A glutamate on a strand of the target, a STAS domain-containing protein from Actinoplanes, met the starting nanobody through both its backbone and its charged side chain. All structures and binding outcomes here were computed by a structure prediction model, and none was measured experimentally.

The target: MQHHQEELTISAEETGLREVLVRISGELDIRTSSALLGALGTMLADDDVLLLRLDLSDVRFCDHAGLRALHALGEAAGPDRVRIVAAHSSVDTILRLCRIPAFLGHTPPNGDLPGPFGRPRAGVAERSREGT

The starting nanobody, numbered sequentially along its chain: EVQLVESGGGVVQPGGSLRLSCAASGFSVSSYAMYWYRQAAGIERELIAAIAVDGTTAYVDSVKGRFTISRDNSENTMYLQMNSLRAEDTGLYYCARREYIISGNHVGKGYIWGQGTLVTVSS

In silico complex, binder last:
């Protein structure tokens, strides 16, 4: 029996002038995070890439190690260079458990909580602030 | 499998117009930034127009105001409308899309090109 469905798959498409959509599927954890960081870090080092948009809608498993890897990537790249544009409920769950109300431009549904990784909350102004 | 085929080139007088087509297969033109390049004899290919997924366009100064890039998602085709053509627009026109190949932490990148379509502007 193959275990490949427990691994991480990364594909990328240039969607704008210096903008890349990265589709990530599978499991994001300690086993897979170094490959993710390596690939995305290499793309961010390319002068032709200003923004990575991450589609995490097929990340069926994400734990604290996976979340930490994404956090480190965002910190190293800067706040306007990496953005989550879609997320599977597994990602939203770990963000809730870690009390992170917004993460790389993504706000989990049903219960934004302030957390240690969060930036100052723009959401104190209420309504639709997460539309970033 | 992934393929781009340009068409619509031909011979036209200065001041004339042509519409180039770039038919795509193996992917959707709506999902990628797409580009037009041109190559005059003895010169490297130069980017002339680009269109992003969100419809944002960009042009080099030499064609701005005369050329319009667009796409038709239902026909999976990108277009270049060329008006007020000049002799200096003569060349081979290519459409292109970027390709990424990711294996572990290794990332390769390049372009997928069509075969080109010839535009000749002459009196």
């Amino acid at each position: 029996m193959q275990h490949h469905q427990e691994e991480l798959t990364i594909s990328a498409e240039e969607t704008g002038l210096r903008e890349v959509l990265v589709r990530i599927s599978g499991e994001l954890d300690i086993r897979t995070s170094s490959a993710l960081l390596g690939a995305l870090g290499t793309m961010l080092a390319d002068d032709d890439v200003l923004l990575l948009r991450l589609d995490l809608s097929d990340v069926r498993f994400c734990d604290h190690a996976g979340l930490r890897a994404l956090h480190a990537l965002g910190e190293a790249a800067g706040p306007d260079r990496v953005r989550i544009v879609a997320a599977h409920s597994s990602v939203d769950t770990i963000l809730r458990l870690c009390r992170i109300p917004a993460f790389l431009g993504h706000t989990p549904p049903n219960g934004d909580l302030p957390g240690p990784f969060g930036r100052p909350r723009a959401g104190v102004a209420e309504r639709s602030r997460e539309g970033t | 499998e992934v393929q781009l085929v340009e068409s619509g080139g031909g011979v036209v007088q200065p001041g004339g117009s042509l519409r180039l087509s770039c038919a795509a297969s193996g992917f959707s033109v709506s999902s990628y930034a797409m580009y037009w390049y041109r190559q005059a004899a003895g010169i490297e290919r130069e980017l002339i127009a680009a269109i992003a997924v969100d419809g944002t366009t960009a042009y080099v100064d030499s064609v701005k105001g005369r050329f319009t890039i667009s796409r038709d998602n239902s026909e999976n085709t990108m277009y270049l409308q060329m008006n007020s053509l000049r002799a200096e627009d003569t060349g081979l026109y290519y459409c292109a899309r970027r390709e990424y190949i990711i294996s572990g932490n290794h990332v390769g990148k390049g372009y997928i090109w069509g075969q080109g379509t010839l535009v000749t502007v002459s009196s």

That glutamate was target Glu14. The binder's CDR1 and CDR2 loops lay against its strand, while CDR3 reached across to a helix bearing target Met43. Each mutant was made from the best design so far, the parent.

## Lys109 to His

Swapping binder Lys109 to His left predicted binding about the same. In CDR3, the lysine had formed salt bridges with Asp46 and Asp48 in a target loop. Histidine hydrogen-bonded to Asp46, and binder Arg98 gained a salt bridge to that aspartate, perhaps compensating. The swap was not kept.

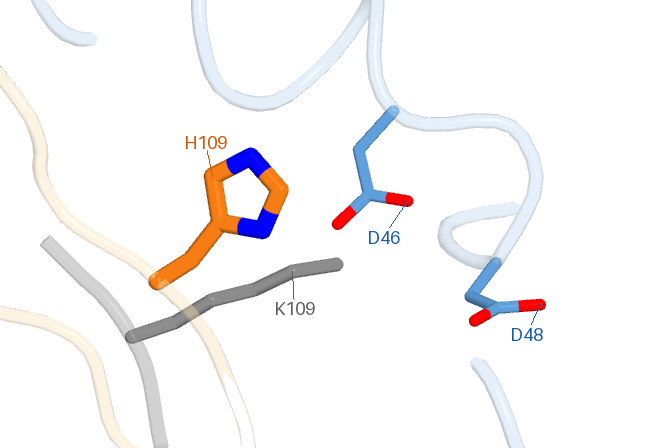
Binder Lys109 to His beside target Asp46 and Asp48, with the old side chain gray, the new one orange and target residues blue. These views use one predicted model apiece and draw its polar contacts as dashes; the text counts only contacts that most of the models share.

## Asn105 to Asp

With binder Asn105 changed to Asp, predicted affinity was higher. This CDR3 residue still rested on Gly38 of the target helix and now touched Ala35 too. Neither is charged, so a closer fit seemed a likelier reason than charge pairing. This mutant became the parent.

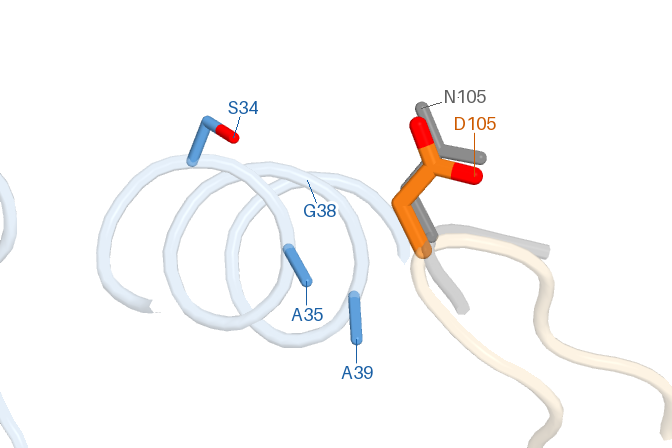
Binder Asn105 to Asp, with target Ser34, Ala35, Gly38 and Ala39.

## Ile102 to Leu

Binder Ile102 to Leu had a strongly negative predicted effect. The CDR3 isoleucine had nestled against target Ile10, Ser11 and Met43, between strand and helix. The mutant could not be placed reliably, and since leucine is the same size, branching may have mattered.

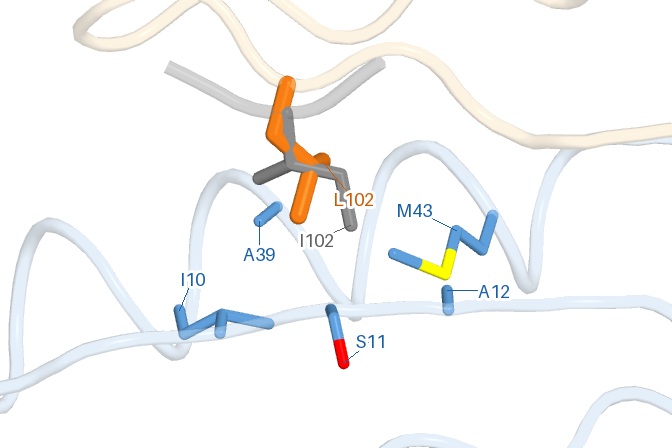
Binder Ile102 to Leu, near target Ile10, Ser11 and Met43.

## Val53 to Leu, Arg98 to Tyr

Together, binder Val53 to Leu and Arg98 to Tyr made predicted binding much weaker. Val53 in CDR2 had shared a backbone hydrogen bond with target Thr15, and Arg98 in CDR3 a salt bridge with target Glu14. No dependable complex emerged, and neither swap could be blamed alone.

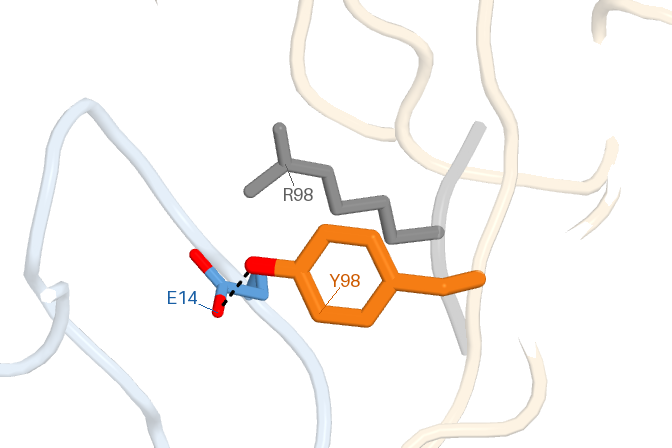
Binder Arg98 to Tyr, beside target Glu14.

## Tyr100 to Leu

Changing binder Tyr100 to Leu made the nanobody far less likely to bind, by the model. The CDR3 ring had covered a hydrophobic patch of target Ala12, Val20 and Met43. Leucine was perhaps too short to span it, though the mutant's placement was too uncertain to tell.

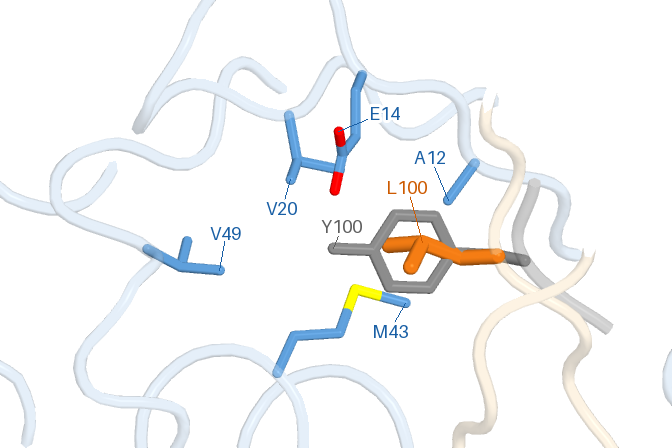
Binder Tyr100 to Leu, among target Ala12, Val20 and Met43.

## Arg98 to Ile

The mutant carrying binder Arg98 to Ile was predicted to bind more tightly. Isoleucine gave up the salt bridge with target Glu14 but still leaned on that residue. Exposed salt bridges often contribute little, and a beta-branched side chain may have steadied the base of CDR3. Ile98 was carried forward.

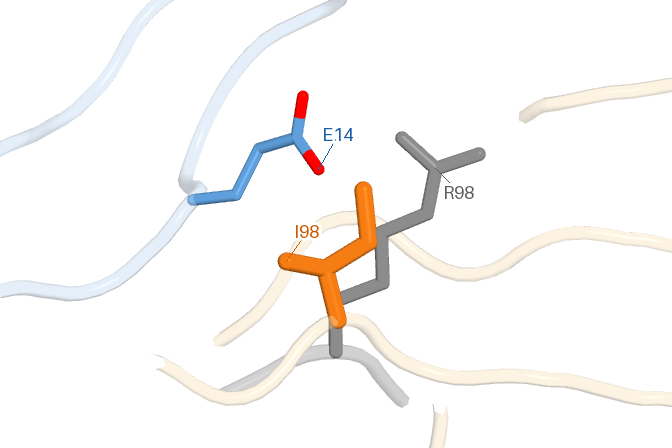
Binder Arg98 to Ile, beside target Glu14.

## Ala33 to Val, Ile102 to Arg

Predicted affinity was far lower with binder Ala33 to Val and Ile102 to Arg. In CDR1, valine preserved alanine's contacts with target Glu14, Thr15 and Gly16. Arginine traded packing against target Ile10, Ser11 and Met43 for a hydrogen bond to the backbone of target Leu8, and binder Ile98 and Asp105 also lost contacts. That cast suspicion on arginine without isolating it.

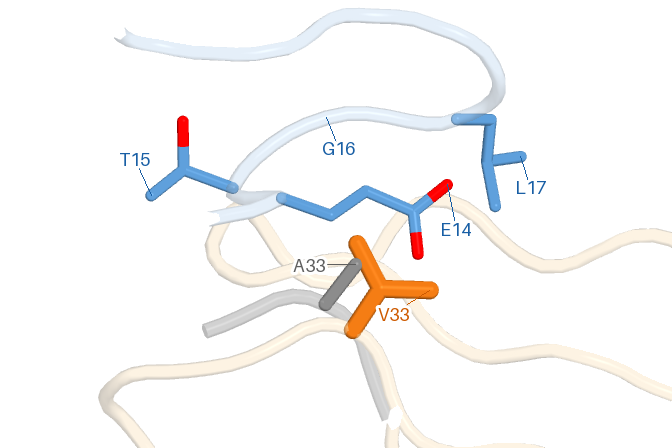
Binder Ala33 to Val, along target Glu14 through Leu17.

## Asp105 to Asn, Lys109 to Leu

Reverting binder Asp105 to Asn while swapping Lys109 to Leu weakened predicted binding sharply. The pair undid the earlier gain at target Ala35 and Gly38 and removed the charge facing target Asp46. Either might have hurt, and the model offered no trustworthy arrangement to inspect.

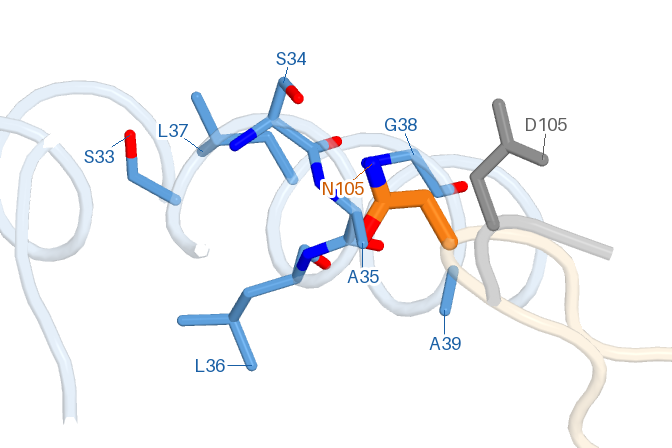
Binder Asp105 to Asn, laid onto the parent's pose beside target Ser33 through Ala39.

## Tyr100 to Phe, Val107 to Ile

Binder Tyr100 to Phe combined with Val107 to Ile had a large negative predicted effect. Both original CDR3 residues had touched target Met43, with the valine also meeting target Ala39 and Thr42. Losing a hydroxyl and adding a carbon left no convincing complex, suggesting little tolerance in this region.

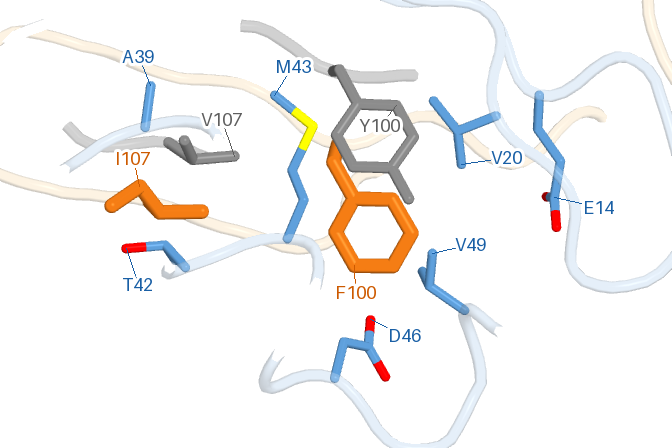
Binder Tyr100 to Phe and Val107 to Ile, laid onto the parent's pose near target Val20, Ala39, Thr42 and Met43.

## Asp105 to Phe

After binder Asp105 was swapped to Phe, the nanobody was predicted to bind much more weakly. Contact moved from target Ala35 and Gly38 to Ser34 and Ala35. Glycine lets a short side chain approach a helix closely, and the ring was probably too bulky for that spot.

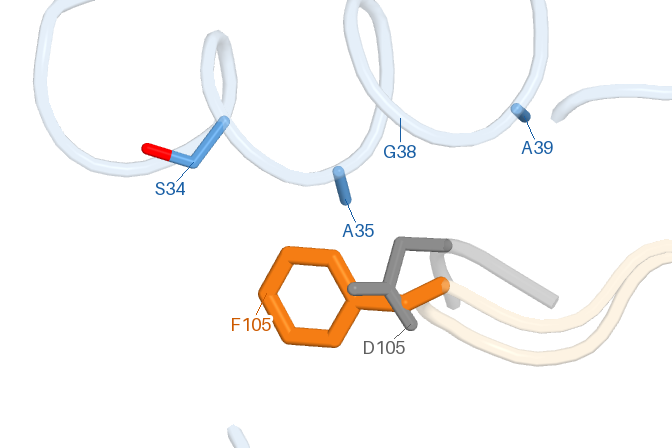
Binder Asp105 to Phe, with target Ser34, Ala35, Gly38 and Ala39.

## Val53 to Tyr

Binder Val53 to Tyr left predicted affinity essentially unchanged. Tyrosine retained the packing and backbone hydrogen bond with target Thr15 and also reached target Gly16. A backbone bond needs no particular side chain, which may explain the tolerance. The parent stayed.

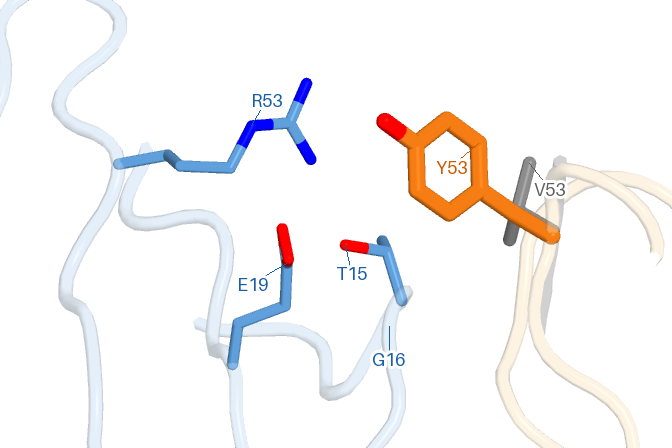
Binder Val53 to Tyr, with target Thr15, Gly16, Glu19 and Arg53.

## Val53 to Ser, Gly108 to Thr

Predicted binding was stronger with binder Val53 to Ser and Gly108 to Thr. Serine kept valine's contacts and added a hydrogen bond to the backbone of target Thr15, while binder Ala52 met target Leu17. Thr108 made no consistent contact with the target but might have stiffened CDR3. Their contributions could not be separated, and both entered the parent.

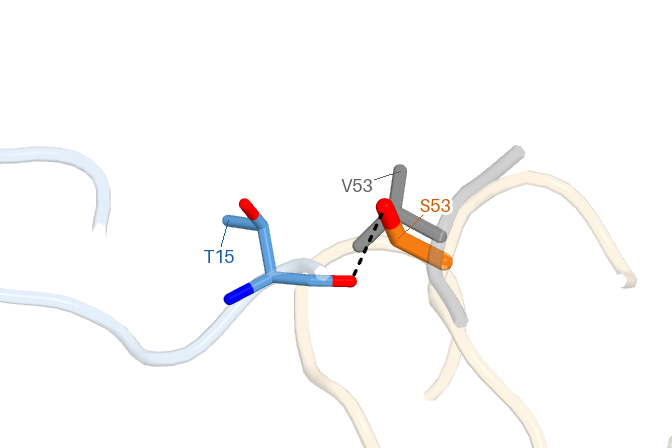
Binder Val53 to Ser, beside target Thr15.

## Val107 to Phe

By the model, binder Val107 to Phe made binding far less likely. Valine had fitted against target Ala39, Thr42 and Met43, whereas phenylalanine touched only Met43. Binder Ile98 and Ile102 also lost strand contacts, as though the ring had pushed CDR3 out of position.

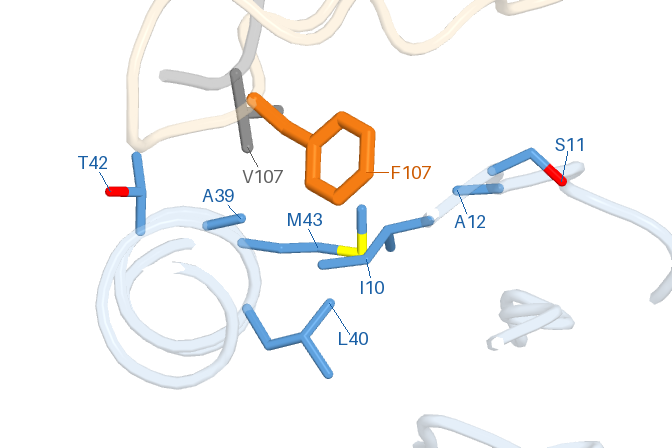
Binder Val107 to Phe, near target Ala39, Thr42 and Met43.

## Ala33 to Ser, Ser53 to Leu

Pairing binder Ala33 to Ser with Ser53 to Leu gave much lower predicted affinity. Ser33 gained hydrogen bonds to the backbone of target Thr15 and Gly16, but both it and binder Tyr35 stopped packing against target Glu14. Leu53 lacked serine's extra bond to Thr15. The new polar contacts apparently did not repay these losses.

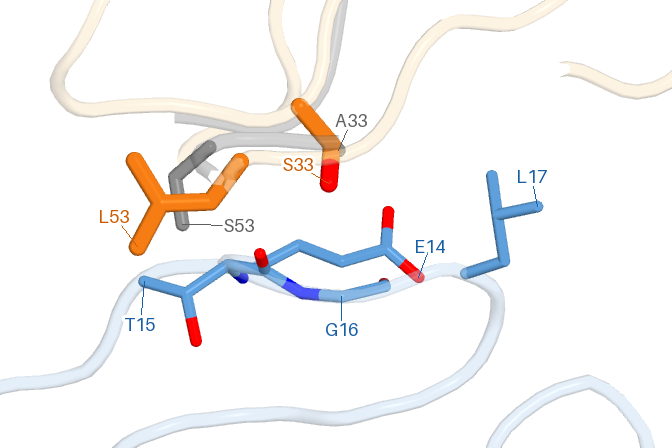
Binder Ala33 to Ser and Ser53 to Leu, along target Glu14 through Leu17.

## Ala33 to Val

On its own, binder Ala33 to Val had a positive predicted effect. In this parent, alanine had touched only target Glu14. Valine held the backbone hydrogen bond there and extended its packing across target Thr15, Gly16 and Leu17, plausibly filling spare room. It was kept. This pointed to binder Arg102 as the trouble in the earlier pair, although the parents differed.

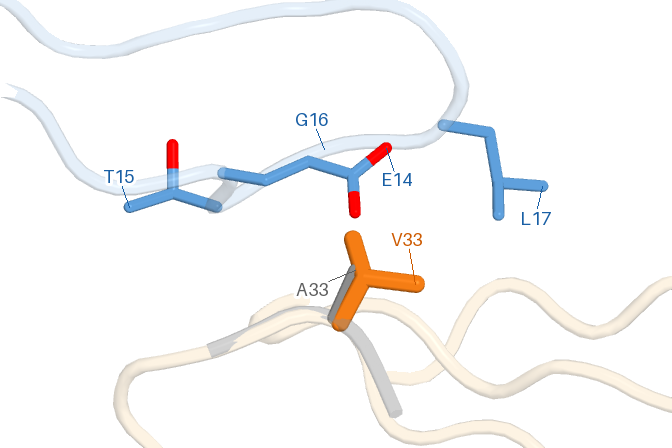
Binder Ala33 to Val, with target Glu14, Thr15, Gly16 and Leu17.

## Ser31 to Pro, Lys109 to Ala

The mutant with binder Ser31 to Pro and Lys109 to Ala was predicted to bind far more weakly. Ser31 had only grazed target Glu14 and Thr15, while Lys109 had paired with target Asp46 and Asp48. With no reliable placement, lost salt bridges and a proline-distorted CDR1 both remained possible causes.

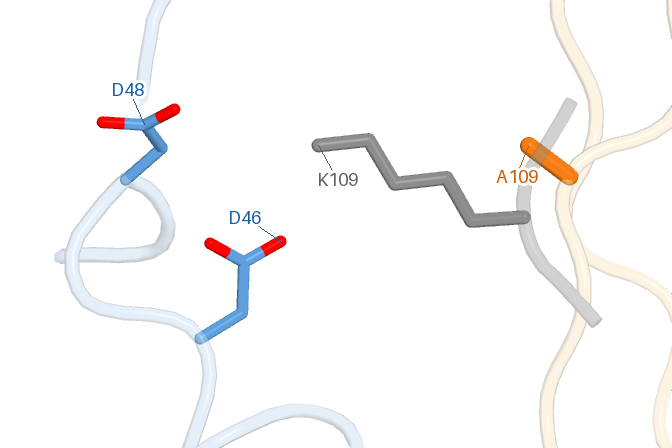
Binder Lys109 to Ala, beside target Asp46 and Asp48.

## Tyr32 to Met

Exchanging binder Tyr32 for Met made little difference to predicted binding. Either CDR1 side chain lay against target Glu13, so this contact seemed not to need a ring. The parent retained tyrosine.

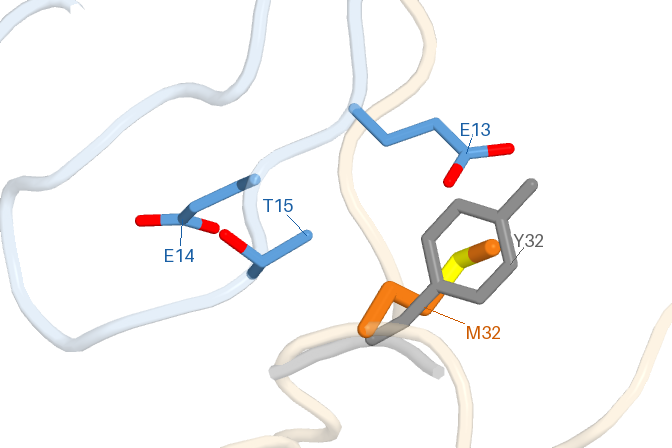
Binder Tyr32 to Met, with target Glu13, Glu14 and Thr15.

## Tyr100 to Phe

Binder Tyr100 to Phe, now alone, lowered predicted affinity and was not kept. The ring still met target Ala12 and Val20 but lost Met43. The hydroxyl may have supplied reach or helped position the ring.

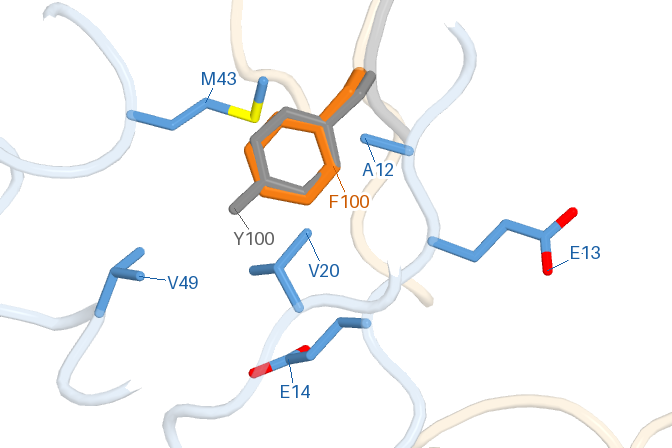
Binder Tyr100 to Phe, among target Ala12, Val20 and Met43.

## What the predictions favored

The best design came from the lone Ala33 to Val swap and also carried Val53 to Ser, Arg98 to Ile, Asn105 to Asp and Gly108 to Thr. Its predicted binding was far stronger than the starting nanobody's, with a confidently modelled interface.

Its sequence: EVQLVESGGGVVQPGGSLRLSCAASGFSVSSYVMYWYRQAAGIERELIAAIASDGTTAYVDSVKGRFTISRDNSENTMYLQMNSLRAEDTGLYYCARIEYIISGDHVTKGYIWGQGTLVTVSS

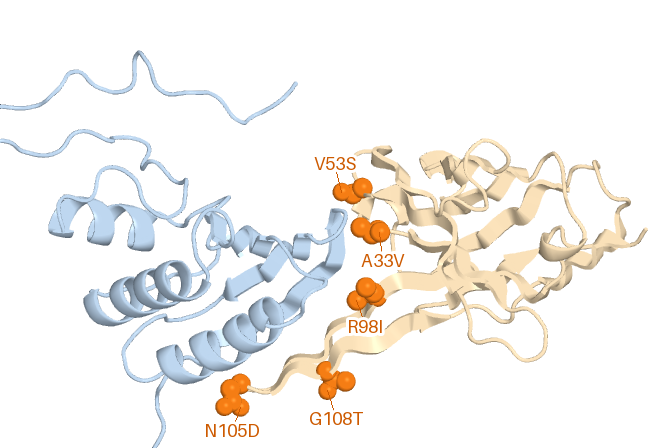
The final complex, with the target pale blue, the binder pale orange and side chains that differ from the start as orange spheres.

Along the target strand, the predictions favored backbone pairing with Glu14 and Thr15 through compact binder residues: valine at 33 and serine at 53, the latter introduced only alongside Thr108. Binder Tyr35 hydrogen-bonded to target Glu14, and isoleucine at binder position 98 suited that glutamate better than a salt-bridging arginine.

Between strand and helix, around target Met43, they favored closely fitted hydrophobic shapes: binder Tyr100, Ile102 and Val107. A short aspartate at binder position 105 suited the helix surface. Target Asp46 and Asp48 were served by binder Lys109, with histidine doing about as well.

The changes to avoid, by the model, were bulky rings at binder positions 105 and 107, altered branching or probably a charge at 102, and trimming Tyr100. Nonpolar residues at 109 and leucine at 53 also looked risky, though they appeared only in paired swaps.